Student: The target is an EAL domain-containing protein from Pseudomonadota: MLAVNVSPRQFRKEDFAGQIQALVRRHQINPSRLKLELTEGALLENVEDTIETMNALNVIGVRLSLDDFGTGYSSLQYLKRLPLHQLKIDKSFVHDIGADPSDKAIVQTIIAMAQSLNLDVIAEGVETDEQRRLLLDRGCRYFHGYFFGRSIPADDFESLLNQLQSRD

The starting design is a 68-residue minibinder: RLPDFESDEEYFAEVRELAPRNKALARTLLAAAGEPETPVAELYLPLPDVEGDPDAREVRTFRYEPPR

Backbone model:
């Protein structure tokens, strides 16, 4: 999966979906293996244009992820209209999940909402095994953070893939 | 297991097949002026030696950067 963060400015460019389609065609990418990551803030301007652009991206076949979820003011009714594939739980909620009952409740609500909307959920900023277990107990199965390692150069990625193939 | 795949071996085979094209796309994005973020490869790994849920995955990220 290749993941690309998209700024609000880029998302609102004329024919953004056409630009993505051109990149997919130029590089012969399977669009279902390209993920575009959008913030809640990017979704809150001009609701109908946002829905139109996201529907065009969905027709191309790219995956759409909502980043930093829980830091904005999106309504559930609005999120239901969006062709999202994934929500990312912001690290600020994950950090305090073991110690703050309010953050624990927020995380549980986000996970339950994602399940109801048939979205994948990923937790960001996982630092401890306790955080991982609490998240898993609530139905979050995908984890990223310092507990598992930091982001690594792409050259090391290719080396890791060779090692995994040979050991299978 | 991952929903689109029958095994981890099938998943890793696809990731390996796509890696050259993903690298080429990442280089196009890095060369474009004004691109907001470095593209990232995501790899969904079984949890390490700690006894893990068979459905649970670590998401490891790999940042594309200009040649050294």
């Amino acid at each position: 999966m290749l993941a690309v963060n998209v700024s609000p400015r880029q998302f609102r460019k004329e024919d953004f979906a056409g630009q993505i389609q051109a990149l997919v065609r130029r590089h012969q990418i399977n669009p279902s293996r390209l993920k575009l990551e959008l913030t809640e803030g990017a979704l809150l301007e001009n609701v109908e244009d946002t829905i139109e652009t996201m529907n065009a991206l969905n027709v191309i076949g790219v995956r759409l992820s909502l980043d930093d979820f829980g830091t904005g003011y999106s309504s559930l009714q609005y999120l239901k209209r969006l062709p999202l594939h994934q929500l990312k739980i912001d690290k600020s909620f994950v950090h305090d999940i073991g110690a703050d009952p309010s953050d624990k409740a927020i995380v549980q609500t986000i996970i339950a909402m994602a399940q109801s909307l048939n979205l994948d959920v990923i937790a960001e900023g996982v630092e401890t095994d306790e955080q991982r277990r609490l998240l898993l107990d609530r139905g979050c199965r995908y984890f990223h953070g310092y507990f598992f390692g930091r982001s690594i150069p792409a050259d090391d990625f290719e080396s890791l893939l060779n090692q995994l193939q040979s050991r299978d | 297991r991952l929903p689109d795949f029958e095994s981890d071996e099938e998943y890793f085979a696809e990731v390996r097949e796509l890696a050259p094209r993903n690298k080429a796309l990442a280089r196009t994005l890095l060369a474009a002026a004004g691109e907001p973020e470095t593209p990232v490869a995501e790899l969904y790994l079984p949890l390490p030696d700690v006894e893990g849920d068979p459905d649970a995955r670590e998401v490891r990220t790999f940042r594309y950067e200009p040649p050294r």

How does it sit?

Tutor: Every structure and outcome here is computed, with no assay behind it. The binder's first strand pairs with target Met1 and Ala3, and its second with target Arg141, Phe143, Ile152 and Ala154. Its helix lies against target Leu2, Ile29, Arg33 and Phe157. This design is our first incumbent, the best so far, on which variants are built.

Student: Binder Leu25 touches target Leu2, Leu23, His27, Ile29 and Leu34, while binder Glu42 pairs with target Met1 and forms a salt bridge to target Lys35. Are Leu25→Val and Glu42→Trp likely to harm binding?

Tutor: Yes, likely harmful. Valine falls short of target Leu34, and tryptophan loses both the salt bridge and the backbone pairing. Either substitution could be responsible.

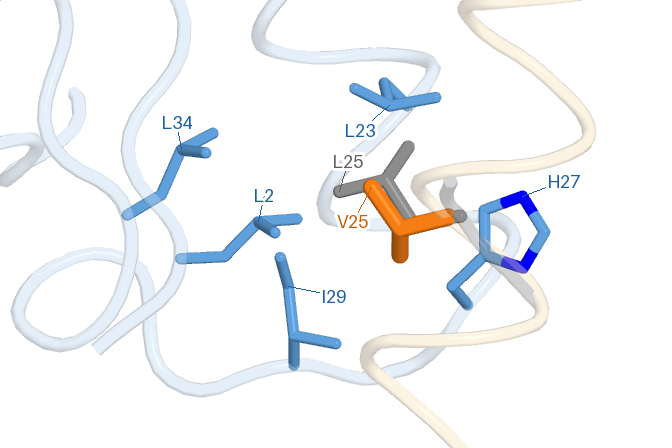
Leu25→Val beside target Leu2, Leu23 and Leu34, with the old side chain gray, the new orange and target residues blue. Here and below, any dashes link polar atoms that lie close in one sampled model; some don't hold up in repeat predictions, and the text doesn't count them.

Student: Binder Tyr44 hydrogen-bonds to target Gln86, and binder Arg57 pairs with target Arg141 and Phe143; both touch target Tyr142. Do Tyr44→Phe and Arg57→Ser give a firmer hold?

Tutor: No, the predicted hold is far weaker, and no reliable pose emerges. Losing the hydroxyl or arginine's long side chain might matter.

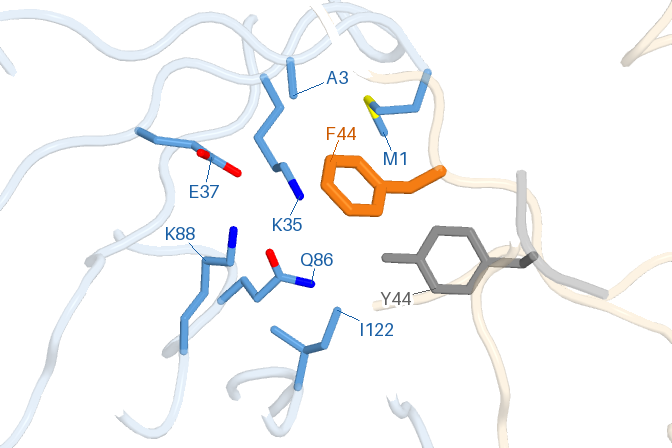
Tyr44→Phe, laid onto the earlier pose, near target Lys35, Gln86 and Lys88.

Student: Binder Glu35 grazes target Gln10, and binder Phe62 rests on target Ile152, Asp156, Phe157 and Leu160. Rate Glu35→Val with Phe62→Leu.

Tutor: It is predicted to hurt. The pose is uncertain, so I can only suggest that leucine fills this largely hydrophobic site less well.

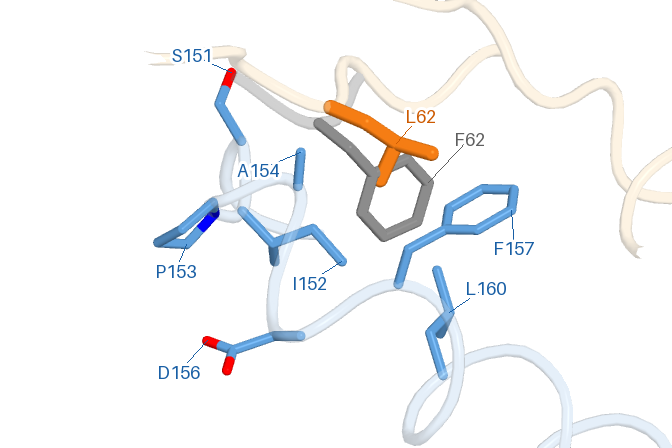
Phe62→Leu near target Ile152, Phe157 and Leu160.

Student: Binder Arg21 touches target Gln28, and binder Val40 pairs with target Ala3. Estimate the effect of Arg21→Glu and Val40→Leu.

Tutor: They likely impair binding greatly, leaving no trustworthy pose. One reverses a charge and the other removes a strand-favoring branched residue, but their effects can't be separated.

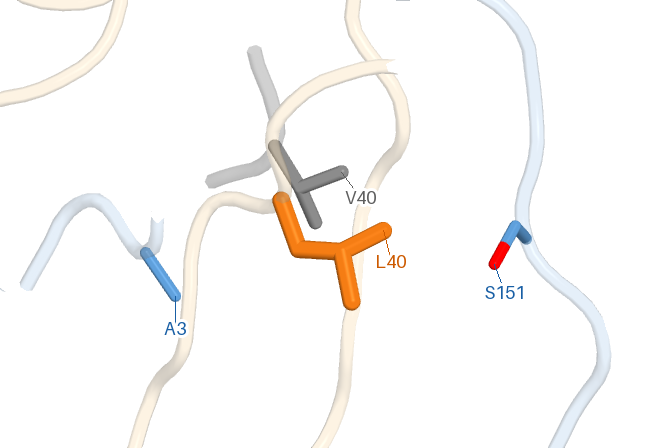
Val40→Leu near target Ala3 and Ser151.

Student: Binder Thr28 hydrogen-bonds to target His27, binder Glu58 touches target Phe148, and binder Thr61 hydrogen-bonds to target His144 and Ser151. Are Thr28→Ala, Glu58→Lys and Thr61→Ser harmful?

Tutor: Yes, likely very harmful, and the binder can't be placed with confidence. Alanine lacks a hydroxyl and serine favors strands less than threonine, which may contribute.

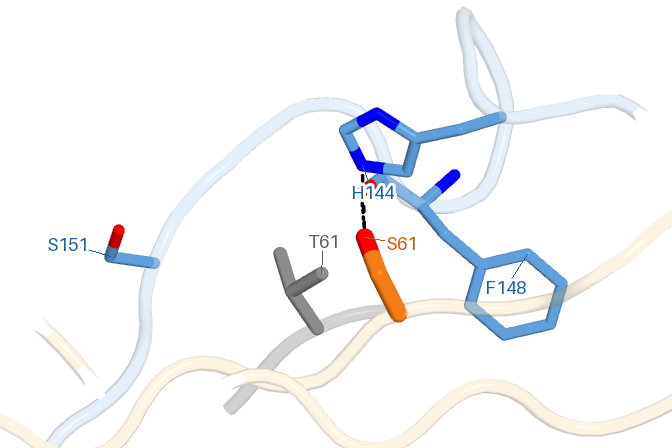
Thr61→Ser near target His144, Phe148 and Ser151.

Student: Binder Glu14 and Leu18 touch target Arg33, the former through a salt bridge. Do Glu14→Ile and Leu18→Met, with Glu58→His beside target Phe148, tighten binding?

Tutor: No, it is predicted to loosen. Histidine keeps its contact, but neither new helix residue steadily meets the target. Releasing target Arg33 is a plausible cost.

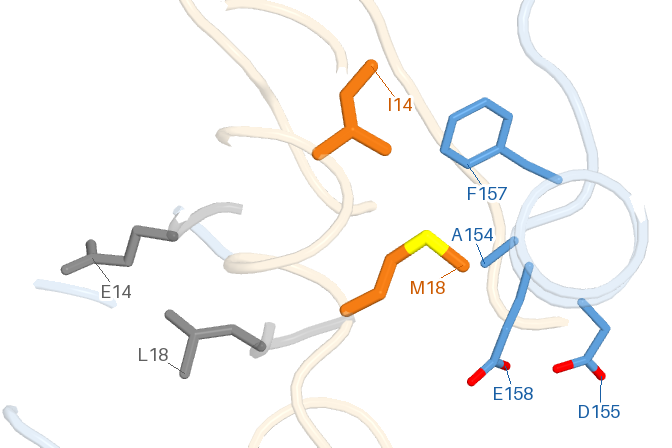
Leu18→Met and Glu14→Ile, with the old binder laid onto the new pose, near target Asp155, Phe157 and Glu158.

Student: Binder Asn22 touches target Leu2, and binder Glu37 touches target Asn5. How do Asn22→Tyr and Glu37→Leu rate?

Tutor: They help in the prediction, making this the incumbent. Tyrosine lies against target Met1, Leu2 and Ile29 and hydrogen-bonds to the backbone of target Met1, Leu2 and Arg33. Leucine reaches target Val4, Val6 and Gln10. Both probably bury more hydrophobic surface.

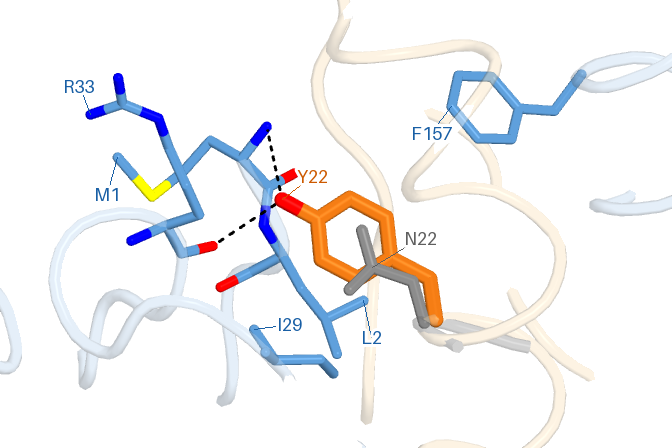
Asn22→Tyr among target Met1, Leu2, Ile29 and Arg33.

Student: Binder Lys23 only skims target Asp155 and Glu158, binder Pro39 the target's first strand, and binder Val50 target Arg132 and Leu136. What do you expect from Lys23→Arg, Pro39→Val and Val50→Glu?

Tutor: Binding likely improves, and all three carry forward into the new incumbent. Valine settles against target Leu2 and Val4, and glutamate forms a salt bridge with target Arg132. Arginine stays peripheral, so the other two seem likelier contributors.

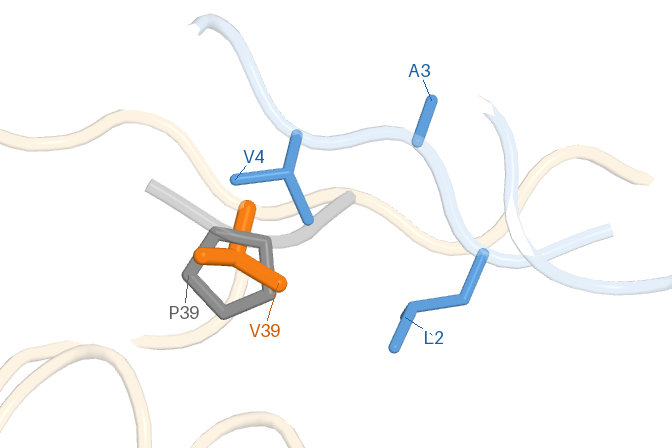
Pro39→Val against target Leu2, Ala3 and Val4.

Student: Binder Leu25 now touches target Leu2, Leu23, His27 and Ile29, and binder Glu58 still meets target Phe148. Would Leu25→Tyr and Glu58→Val do harm?

Tutor: Yes, considerable predicted harm. Both keep their partners and tyrosine adds target Leu34, so these contacts don't explain it. The ring may fit awkwardly.

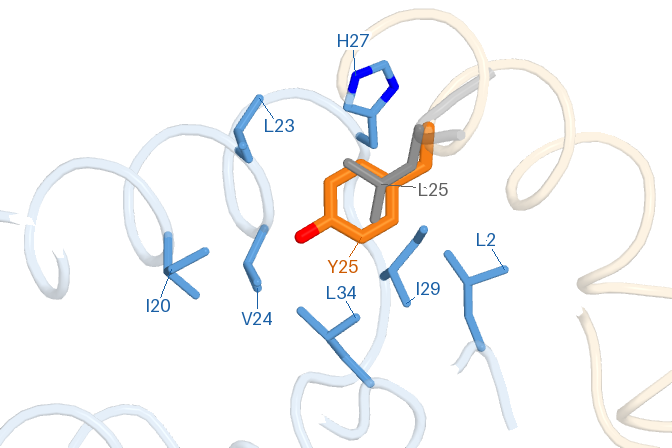
Leu25→Tyr among target Leu2, Leu23, Ile29 and Leu34.

Student: Binder Glu35 now hydrogen-bonds to target Ser7 and touches target Gln10, while binder Phe62 keeps its original site. Is the hold firmer with Glu35→His and Phe62→Trp?

Tutor: No, about as firm in the model, so the incumbent stays. Histidine loses the hydrogen bond. Tryptophan keeps target Asp156 and Phe157, trading target Ile152 and Leu160 for Ala154 and Asp155. Another aromatic seems tolerable here.

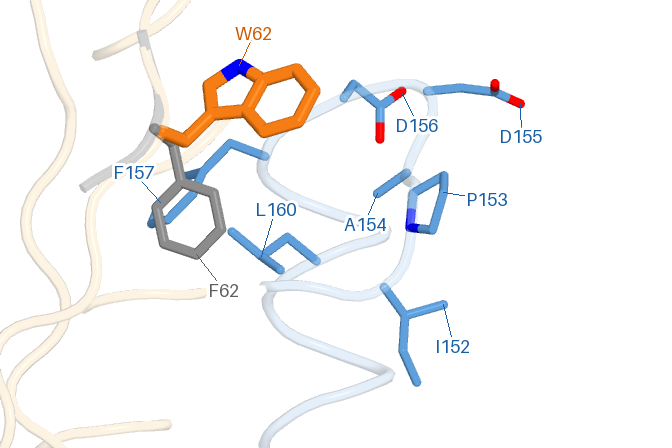
Phe62→Trp near target Ala154, Asp156 and Phe157.

Student: Rate Leu25→Val, in the pocket by target Leu23, with Arg57→Lys, where the binder pairs with target Arg141 and Phe143.

Tutor: The pair is predicted to hurt. Both retain their partners, leaving the cause unclear, although binder Tyr22 loses target Ile29. Valine at binder position 25 again accompanies a decline, but never alone.

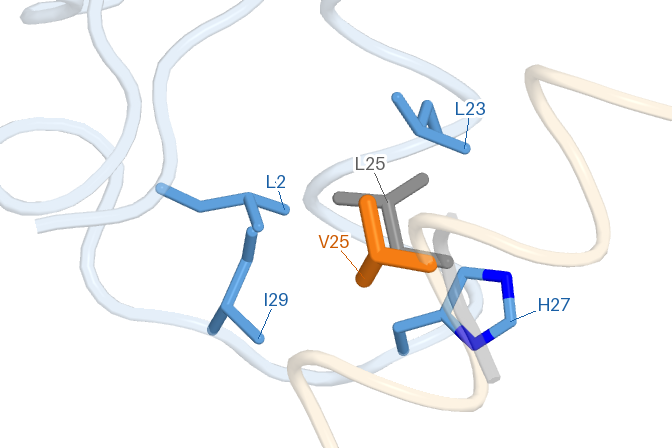
Leu25→Val beside target Leu2, Leu23, His27 and Ile29.

Student: Binder Pro20 hardly reaches target Glu158, and binder Glu35 contacts target Ser7 and Gln10. Your estimate for Pro20→His and Glu35→Gln?

Tutor: They likely impair binding severely. Histidine makes no lasting contact, and glutamine keeps target Ser7 but loses Gln10. That seems too little to explain it; replacing proline may shift the helix, since binder Arg21 and Tyr22 also lose contacts.

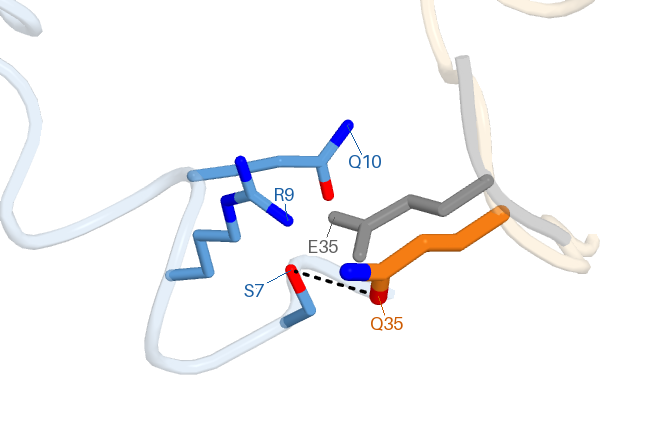
Glu35→Gln near target Ser7, Arg9 and Gln10.

Student: Binder Pro3 brushes target Tyr142, binder Glu14 pairs its charge with target Arg33, and binder Ala56 brushes target Leu136, Arg141 and Phe143. Are Pro3→Leu, Glu14→Asp and Ala56→Val harmful?

Tutor: Yes, likely so. Leucine remains marginal, aspartate keeps the salt bridge, and valine meets target Leu136 and Phe143. However, binder Asp4 loses its own salt bridge to target Arg33, which may outweigh the added packing.

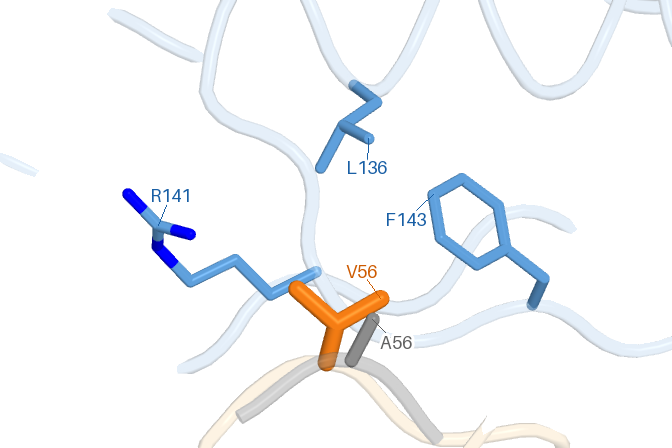
Ala56→Val near target Leu136, Arg141 and Phe143.

Student: Binder Ala24 lies just within reach of target His27, and binder Glu58 rests on target Phe148. Do Ala24→Tyr and Glu58→Trp strengthen the hold?

Tutor: No, predicted binding is about the same, and neither is kept. Tyrosine adds little, while tryptophan spreads onto target Phe143 and Gly149. Binder Val59 loses its packing on target Phe143, perhaps cancelling the gain.

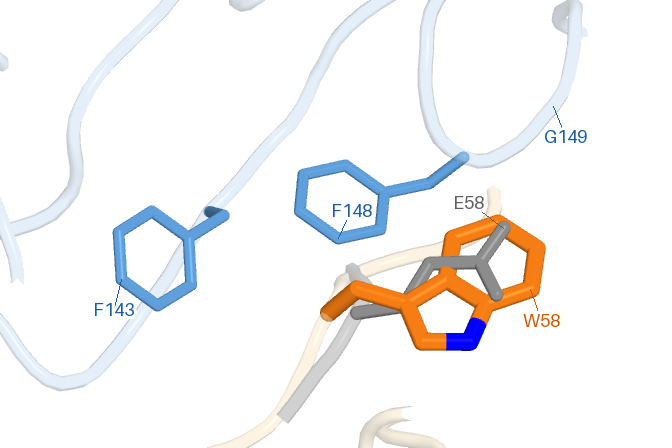
Glu58→Trp over target Phe143, Phe148 and Gly149.

Student: Besides Ala24 near target His27, the binder has Leu43 on target Leu160 and Leu161, and Glu50 paired with target Arg132. Rate Ala24→Pro, Leu43→Met and Glu50→Leu.

Tutor: They are expected to hurt binding. Methionine adds target Phe157, but leucine at position 50 forfeits the salt bridge. Proline, still barely in contact, may also distort the helix.

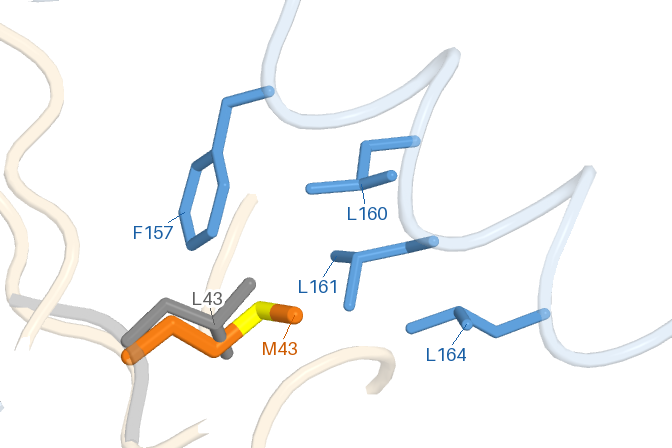
Leu43→Met near target Phe157, Leu160 and Leu161.

Student: Binder Tyr22 hydrogen-bonds to the backbone of target Met1 and Arg33 and touches target Leu2 and Ile29. Binder Tyr64 touches target Leu2 and Ala154. Estimate Tyr22→Leu with Tyr64→Phe.

Tutor: This likely impairs binding. Phenylalanine keeps its contacts, whereas leucine retains only target Ile29, pointing to the lost ring and hydroxyl at position 22.

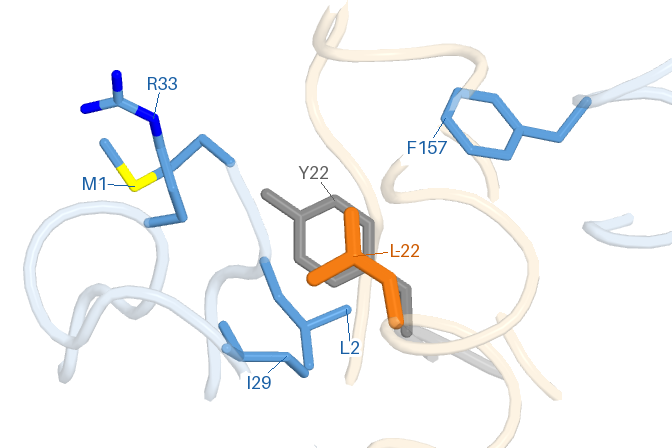
Tyr22→Leu near target Met1, Leu2, Ile29 and Arg33.

Student: Which design is best overall?

Tutor: The incumbent carrying Asn22→Tyr, Lys23→Arg, Glu37→Leu, Pro39→Val and Val50→Glu, predicted to bind far better than the start, with a confidently modelled interface: RLPDFESDEEYFAEVRELAPRYRALARTLLAAAGEPLTVVAELYLPLPDEEGDPDAREVRTFRYEPPR

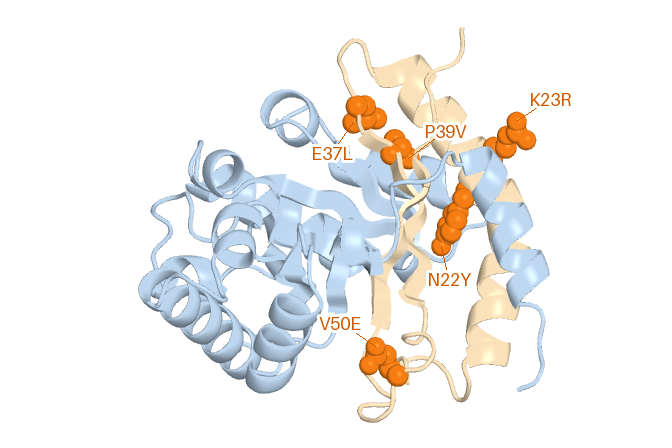
The final complex, with the target pale blue, the binder pale orange and side chains that differ from the start as orange spheres.

Student: So what does this target want?

Tutor: The predictions favor two binder strands paired with the target's backbone, flanked by well-fitted hydrophobic side chains. On the binder, that means tyrosine at 22 for both packing and hydrogen bonds, leucine at 25, leucine at 37 and valine at 39 against target Val4, and an aromatic at 62 beside target Phe157. They also favor acidic binder residues at 4 and 14 for target Arg33, at 42 for target Lys35, and at 50 for target Arg132.

They argue against breaking those salt bridges, resizing binder Leu25, replacing binder Pro20, or disturbing binder strand residues Val40, Tyr44, Arg57 and Thr61. Extra contact alone is no guarantee of predicted gain, and because every variant combines substitutions, each single-position preference remains an inference.